Side-chain swaps in a minibinder against a Vallitalea sensor histidine kinase

A tryptophan on a helix marks this site on a sensor histidine kinase from Vallitalea, set among aliphatic, aromatic and acidic side chains. Every structure and binding outcome here comes from calculation, not experiment.

Target: MKELSMHILDIAQNSIRADANIITIIVKELIKDNIFEFSIKDNGTGIDEEILKDIRNPFTTSRTMRRVGLGIPLLDNTCNICNGRLEIDSSSKQGTYIKASMDYNHIDRPPIGDMVATMATLISSNGDIDIQYKHYYNENSFDITTKELKEVLGDEVPLTNLDVIKWLKEFLKENINELKSDGDKS

Starting binder: NELERAERIFRKANLAYYRAAAKLPPEEVNTDPDFVALRDAYGEAMRRVLRTLKAEIETGERARRLAQ

Predicted starting complex, target first:
């Protein structure tokens, strides 16, 4: 079963292919409400209306669209099995918005996967894109943007530098861990 | 060294930020001036670590060129 972080990676990579220059990724672990949810919003070209009509349709020639990297029928099924839903809103003026929701505690929910590795992969890509990441654990959250990182690094040190990526992985890991450190109080 | 010091400052700011957030009702988080100060200190500490790392990368690259 495909990990949820790999769905996030595939969707964000499609945003890049759609010429997005801003991609916003939000992950929500709303354990008090028994909700796991993620969303990807981009300001790219959007999904063609012909493709959008067929994006969930099992009888379409969606194999051509799978070459673009969208596993939407699989993700849709996963959301439905886990008592949630997949929402897709796309317009040529507005880009694309995809939100997946699931019961957090559902036995069939795939693992979230390695969001540290996923974000490191996306952020180490071409630096022309502002990638924005926010992660909620109930009311607690943290965020980071590649625009913020580039403002500090300047042109002298690219985001693809191995020491920067190593730092980024530790930064993400530490924040995700501290985000969830409230366990003593519950 | 400077990077280790900057990372220590960051870890303290990180811990303080999340502990304060855990104690506040959601509606007070954006208006509590002590929490806003902690959020700002967290951001500044992160930027300081990254600036220090940048300087170390640039120094290391210079040293490798001279060793060739």
């Amino acid at each position: 079963m495909k990990e949820l972080s790999m769905h996030i990676l595939d969707i964000a990579q499609n945003s890049i292919r759609a010429d997005a220059n801003i991609i916003t990724i939000i992950v929500k672990e709303l354990i008090k409400d028994n909700i796991f949810e993620f969303s990807i919003k981009d300001n790219g070209t959007g999904i063609d209306e012909e493709i959008l009509k067929d994006i969930r349709n099992p009888f379409t020639t969606s194999r051509t669209m799978r070459r673009v990297g969208l596993g939407i029928p699989l993700l849709d099924n996963t959301c439905n099995i886990c008592n949630g839903r997949l929402e897709i809103d796309s317009s040529s003026k507005q880009g694309t918005y995809i939100k997946a929701s699931m019961d957090y505690n559902h036995i069939d929910r795939p693992p979230i996967g390695d969001m540290v590795a996923t974000m490191a992969t996306l952020i180490s890509s071409n630096g022309d894109i502002d990638i924005q990441y926010k992660h909620y654990y109930n009311e607690n959250s943290f965020d980071i943007t590649t625009k913020e990182l580039k403002e500090v690094l300047g042109d002298e040190v690219p985001l693809t530098n191995l020491d920067v990526i190593k730092w980024l992985k530790e930064f993400l890991k530490e924040n995700i861990n501290e985000l969830k450190s409230d366990g003593d109080k519950s | 060294n400077e990077l280790e010091r900057a990372e220590r400052i960051f870890r303290k700011a990180n811990l303080a930020y999340y502990r304060a957030a855990a104690k506040l009702p959601p509606e007070e988080v954006n208006t509590d001036p002590d929490f806003v100060a902690l959020r700002d200190a967290y951001g500044e500490a992160m930027r300081r670590v990254l600036r220090t790392l940048k300087a170390e990368i640039e120094t290391g690259e210079r040293a490798r060129r001279l060793a060739q």

The binder has 68 residues, and every residue numbered above 100 belongs to the target, including that tryptophan, W167. Binder helix 2 initially covers it with M46, V49, L50 and L53, while helix 1 lays F10 against F171. Each trial alters the baseline, the best design so far.

What happens with R11Q, L50N and E58M?

Prediction: The variant scores far below the baseline. L50 nestles against L149, V152, L153 and W167, but the variant cannot be placed reliably. Polar asparagine probably suits this greasy patch poorly, although the other swaps may contribute.

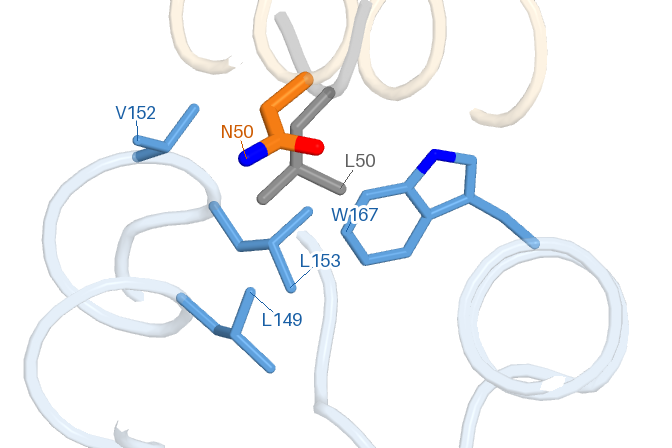
L50N overlaid on the earlier pose near L149, V152, L153 and W167, with the old side chain gray, the new orange and target residues blue. Only one of the repeated predictions is pictured each time, with dashes for its possible hydrogen bonds; the description keeps to bonds found in a majority of the models.

How do M46V and E61L fare?

Prediction: The calculation strongly disfavors them and settles on no clear arrangement. M46 lies against W167 and F171, whereas E61 only grazes N161. Valine's shorter reach and weaker helix preference are plausible causes.

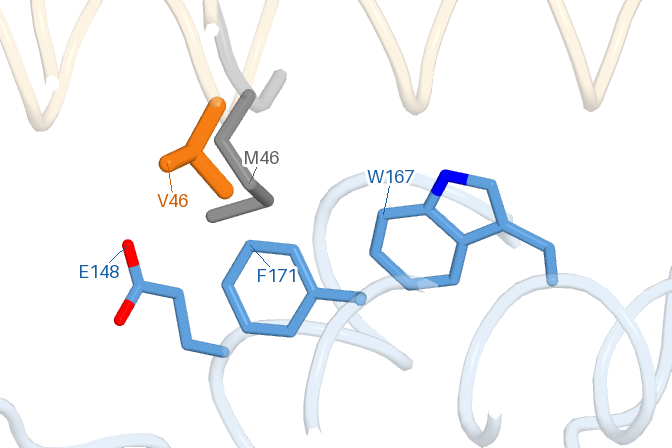
M46V beside target E148, W167 and F171.

What follows from R11S, Y17K and L53F?

Prediction: Predicted binding is reduced. F53 keeps leucine's contacts with V164 and W167 but loses D163. K17 gains a salt bridge to D143, and position 11 stays marginal. The binder shifts, bringing E7 to W167 but breaking Y18's hydrogen bond to N175.

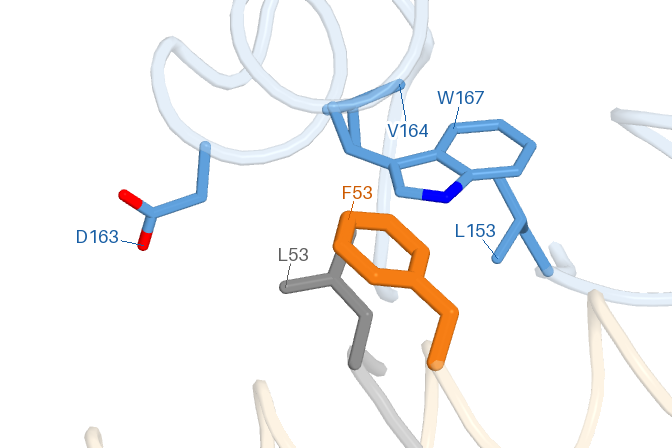
L53F beside target D163, V164 and W167.

What about L53W, K54Q and E58K?

Prediction: This set is predicted to be very damaging, with no dependable pose. Tryptophan may crowd the space L53 fills beside V164 and W167. Neutral glutamine also cannot reproduce K54's salt bridge to E156.

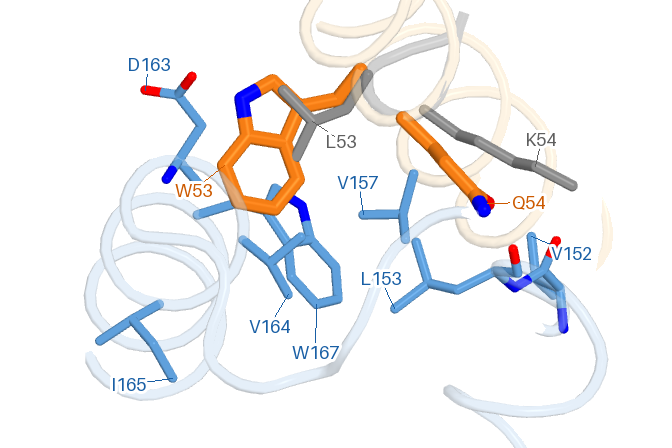
K54Q and L53W overlaid on the earlier pose near target L153, V164 and W167.

Where do F10L, A21T and K54F rank?

Prediction: They score far below the baseline, and placement becomes uncertain. The swaps remove the ring lying on F171 and the amine that bonds to E156 and the L153 backbone. Either loss could matter more than changing A21, which only skims N140.

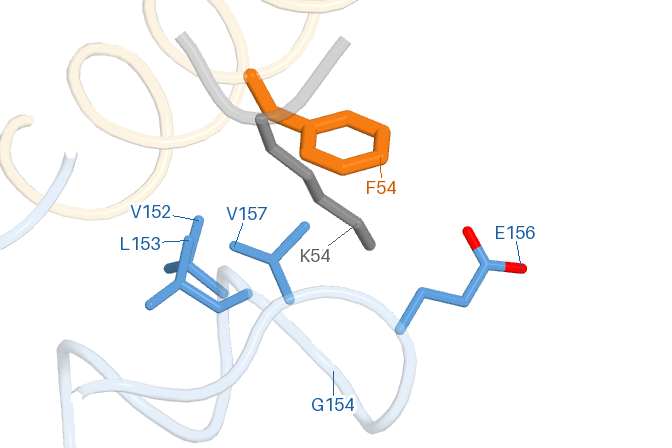
K54F beside target L153, E156 and V157.

And K54F with A22L and E58L?

Prediction: Predicted binding is again sharply reduced, without a trustworthy pose. A22 rests on acidic D182, an unlikely partner for leucine. Removing E58's negative charge near E156 apparently cannot offset the other changes.

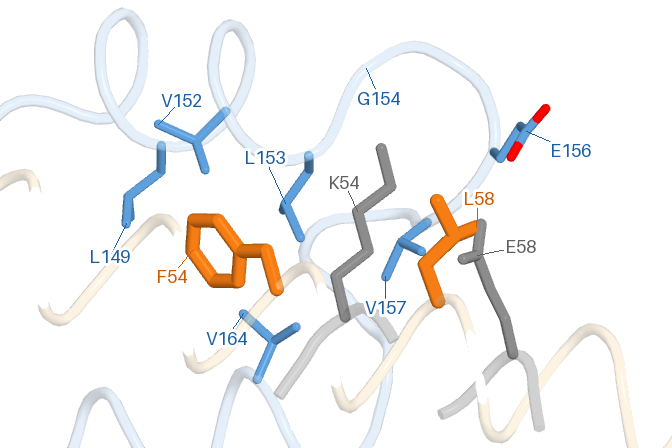
K54F and E58L near target L153, E156 and V157.

What do R47K, L53G and E58Q do?

Prediction: They are heavily disfavored by the calculation, leaving the binder's position unresolved. R47K keeps the charge beside V152, and E58Q neutralizes one near E156. Glycine is the likelier problem, since it removes the side chain covering V164 and W167 and tends to loosen helices.

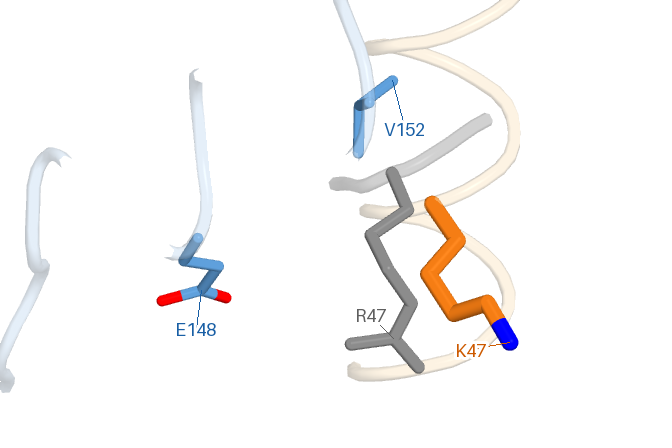
R47K overlaid on the earlier pose near target E148 and V152.

How do F10I, A21L and K23Y compare?

Prediction: The variant scores below the baseline. Where F10 meets F171, I10 merely brushes S141, and neither L21 nor Y23 finds a lasting partner. The binder moves, and Y18 loses N175, E178 and L179.

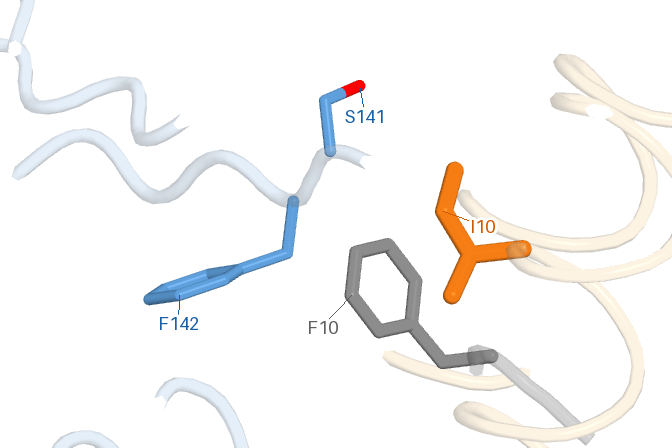
F10I near target S141 and F142, with the old binder overlaid on the new pose.

What results from N14G, Y18H and Y42T?

Prediction: Predicted binding is improved, and this becomes the baseline. The tyrosines' hydrogen bonds to N175 disappear, and in a shifted pose H18 bonds to strand residues S141 and D143. G14 and T42 make no stable contact, but E7 gains W167 and F171, and F10 gains F142. Compact, polar histidine may suit the strand, though no swap is tested alone.

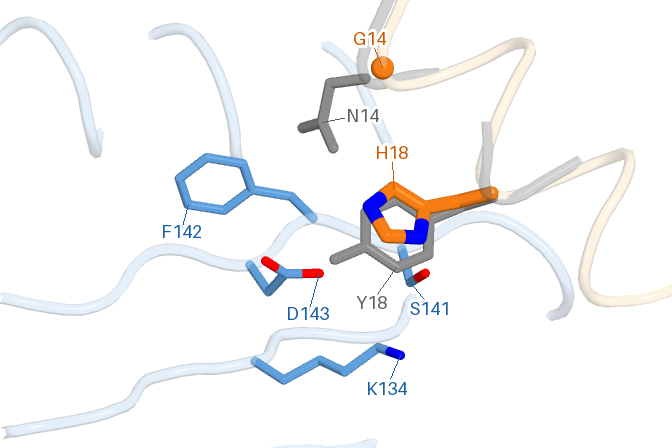
Y18H and N14G near target S141, F142 and D143, with the old binder overlaid on the new pose.

What happens with T42Y and R62Y?

Prediction: The pair is favored by the calculation and carried forward. Neither old side chain holds the target. The restored Y42 now hydrogen-bonds to D143, while Y62 leans on D163 and W167 and bonds to the latter's backbone. L66 also meets K166, so a larger role for helix 3 may be part of the gain.

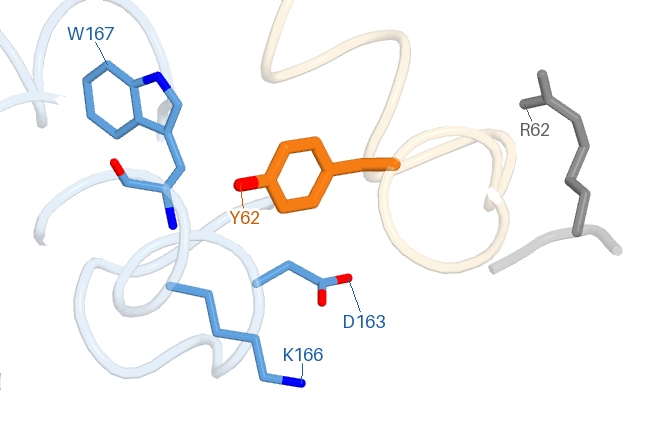
R62Y near target D163, K166 and W167, with the old binder overlaid on the new pose.

How do L50M and I57K fare?

Prediction: They score far below the baseline, and no reliable complex emerges. L50 fits against E148, L149, V152 and W167, and I57 against V157, D163 and V164. Lysine's charge beside the valines may be costly, as may methionine's flexibility.

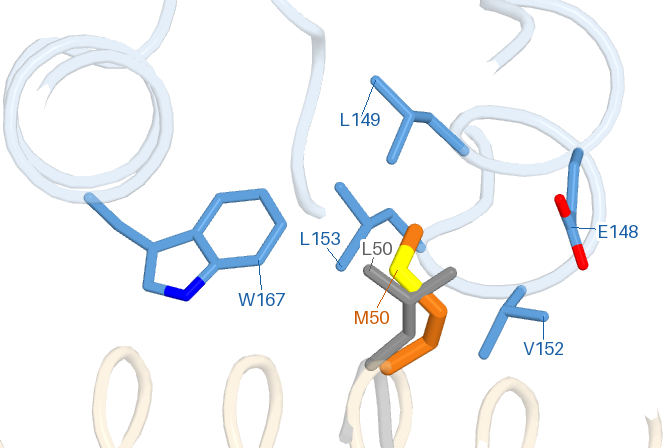
L50M overlaid on the earlier pose near target L149, V152 and W167.

What about H18K, R47M and E58R?

Prediction: Predicted binding is reduced. K18 keeps S141 and forms a salt bridge with D143, M47 settles on V152, and R58 trades V157 for a salt bridge with E156. These attractive contacts do not explain the drop. Losses elsewhere may: L15 and R19 lose interactions with N140, and Y42 its bond to D143.

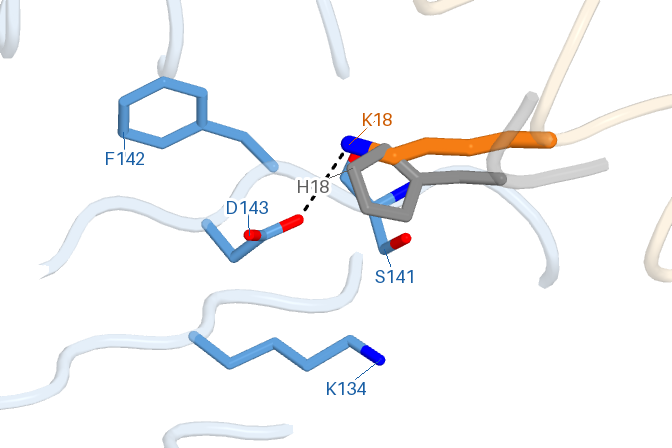
H18K beside target S141 and D143.

Where do E7Y, H18S and L53M rank?

Prediction: The calculation strongly disfavors them. Y7 preserves glutamate's contacts, and M53 keeps W167 while adding L153. S18 bonds to the E139 and S141 backbones, but D143 loses its bonds to positions 18 and 42, and F10 leaves F142. A poorer fit along the strand may be responsible.

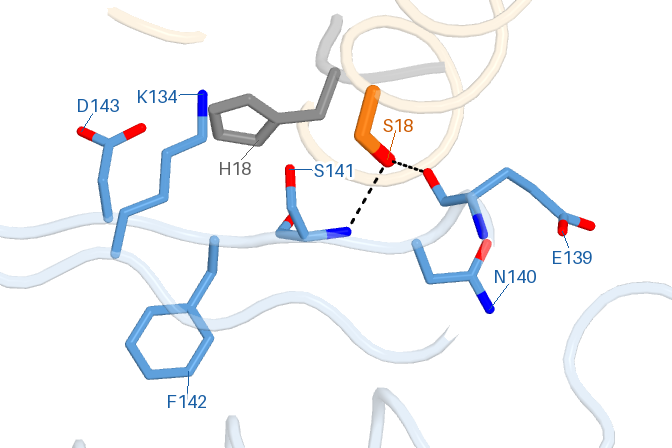
H18S near target E139, S141 and D143.

What do F35N, E58K and A63S do?

Prediction: Predicted binding is essentially unchanged, so the baseline stays. Position 35 remains off the interface, K58 exchanges V157 for a salt bridge with E156, and S63 hydrogen-bonds to D163. Such polar pairs may gain little over contact with water.

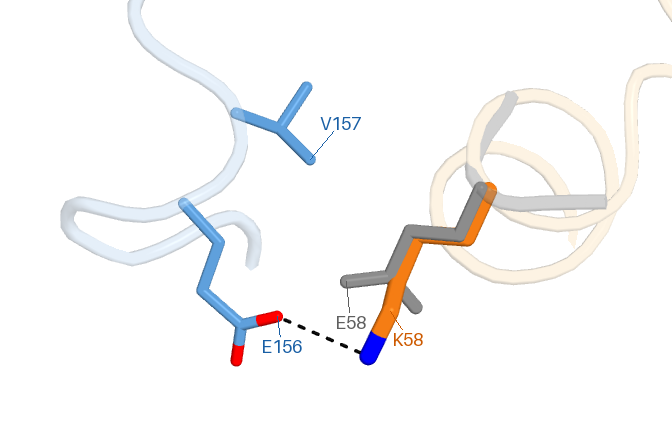
E58K beside target E156 and V157.

What follows from L15Y and H18I?

Prediction: The pair is predicted to be damaging. Position 15 moves from N140 and E178 to D182. Isoleucine touches N140 and S141, but its side chain cannot supply histidine's hydrogen bonds, which may account for part of the decline. R19 also loses its bond to N140.

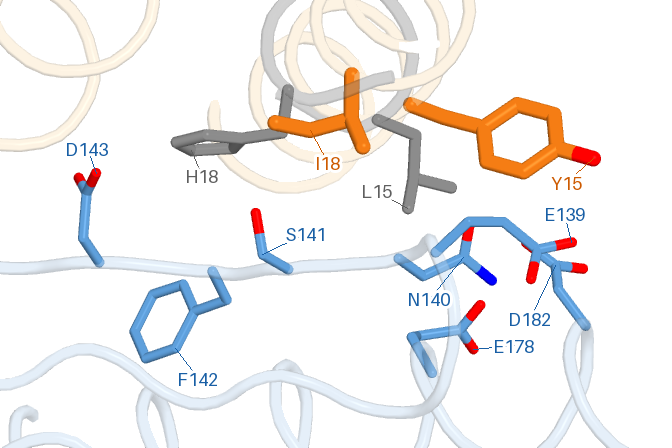
H18I and L15Y near target N140, S141, D143 and D182.

How do G14N, A21E and R47L compare?

Prediction: They score above the baseline and are kept. Unlike glycine, N14 bonds to the S141 backbone and rests on F142, while L15 gains L179. E21 only grazes K134, and L47, like arginine, skims V152. The contacts point to asparagine, which faced a target helix in the starting pose, but the trial does not isolate it.

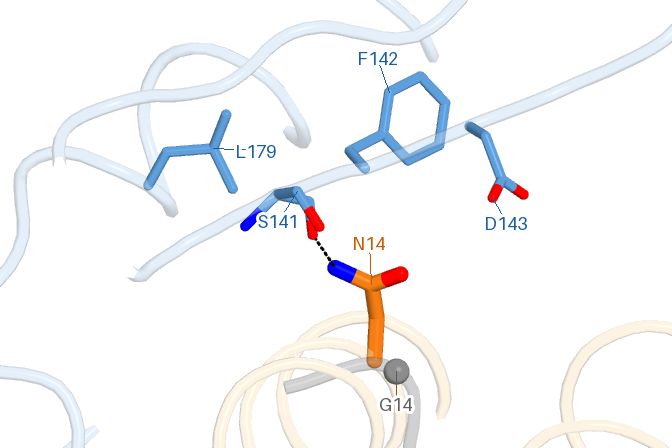
G14N near target S141, F142 and L179.

What results from F10D and Y42R?

Prediction: The variant is disfavored by the calculation. F10 sits among F142, F171 and N175, whereas D10 scarcely reaches F171. R42 forms a salt bridge with D143 in place of tyrosine's hydrogen bond, but H18 loses its own bond there. The new charge pair probably cannot repay the lost aromatic packing.

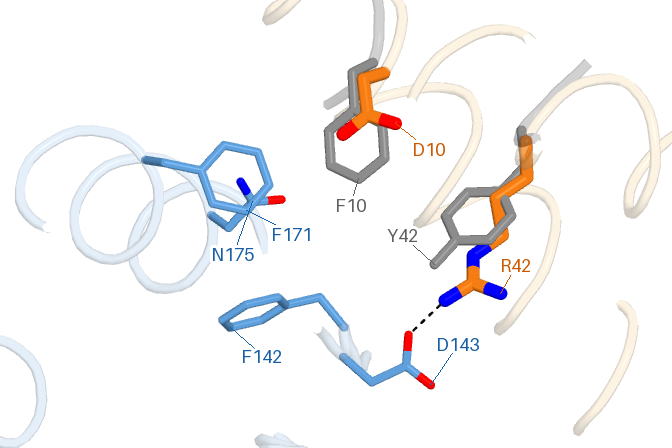
F10D and Y42R near target F142, D143, F171 and N175.

The best design carries Y18H, A21E, R47L and R62Y, with N14 and Y42 restored. It scores far above the start, and its interface is modelled with confidence.

Final binder: NELERAERIFRKANLAYHRAEAKLPPEEVNTDPDFVALRDAYGEAMLRVLRTLKAEIETGEYARRLAQ

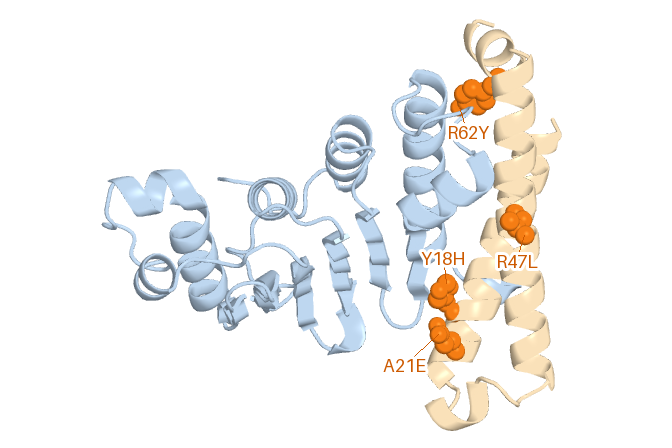
The final complex, with the target pale blue, the binder pale orange and side chains that differ from the start as orange spheres.

The predictions favor a binder that covers the hydrophobic surface around target W167 and hydrogen-bonds to the nearby strand. On helix 2, that means nonpolar M46, V49, L50, L53 and I57, with positively charged K54 reaching E156 and the L153 backbone. Aromatic F10 spans F142 and F171, while Y62 and E7 engage W167. Polar N14, H18, R19 and Y42 serve the stretch from N140 to D143.

Because swaps come in groups, the cautions are inferences. The calculations argue against losing the ring at 10, shortening 46, making 50 or 57 polar, or replacing L53, K54 or H18. Extra salt bridges appear to offer little, especially when existing packing or hydrogen bonds are lost along the way.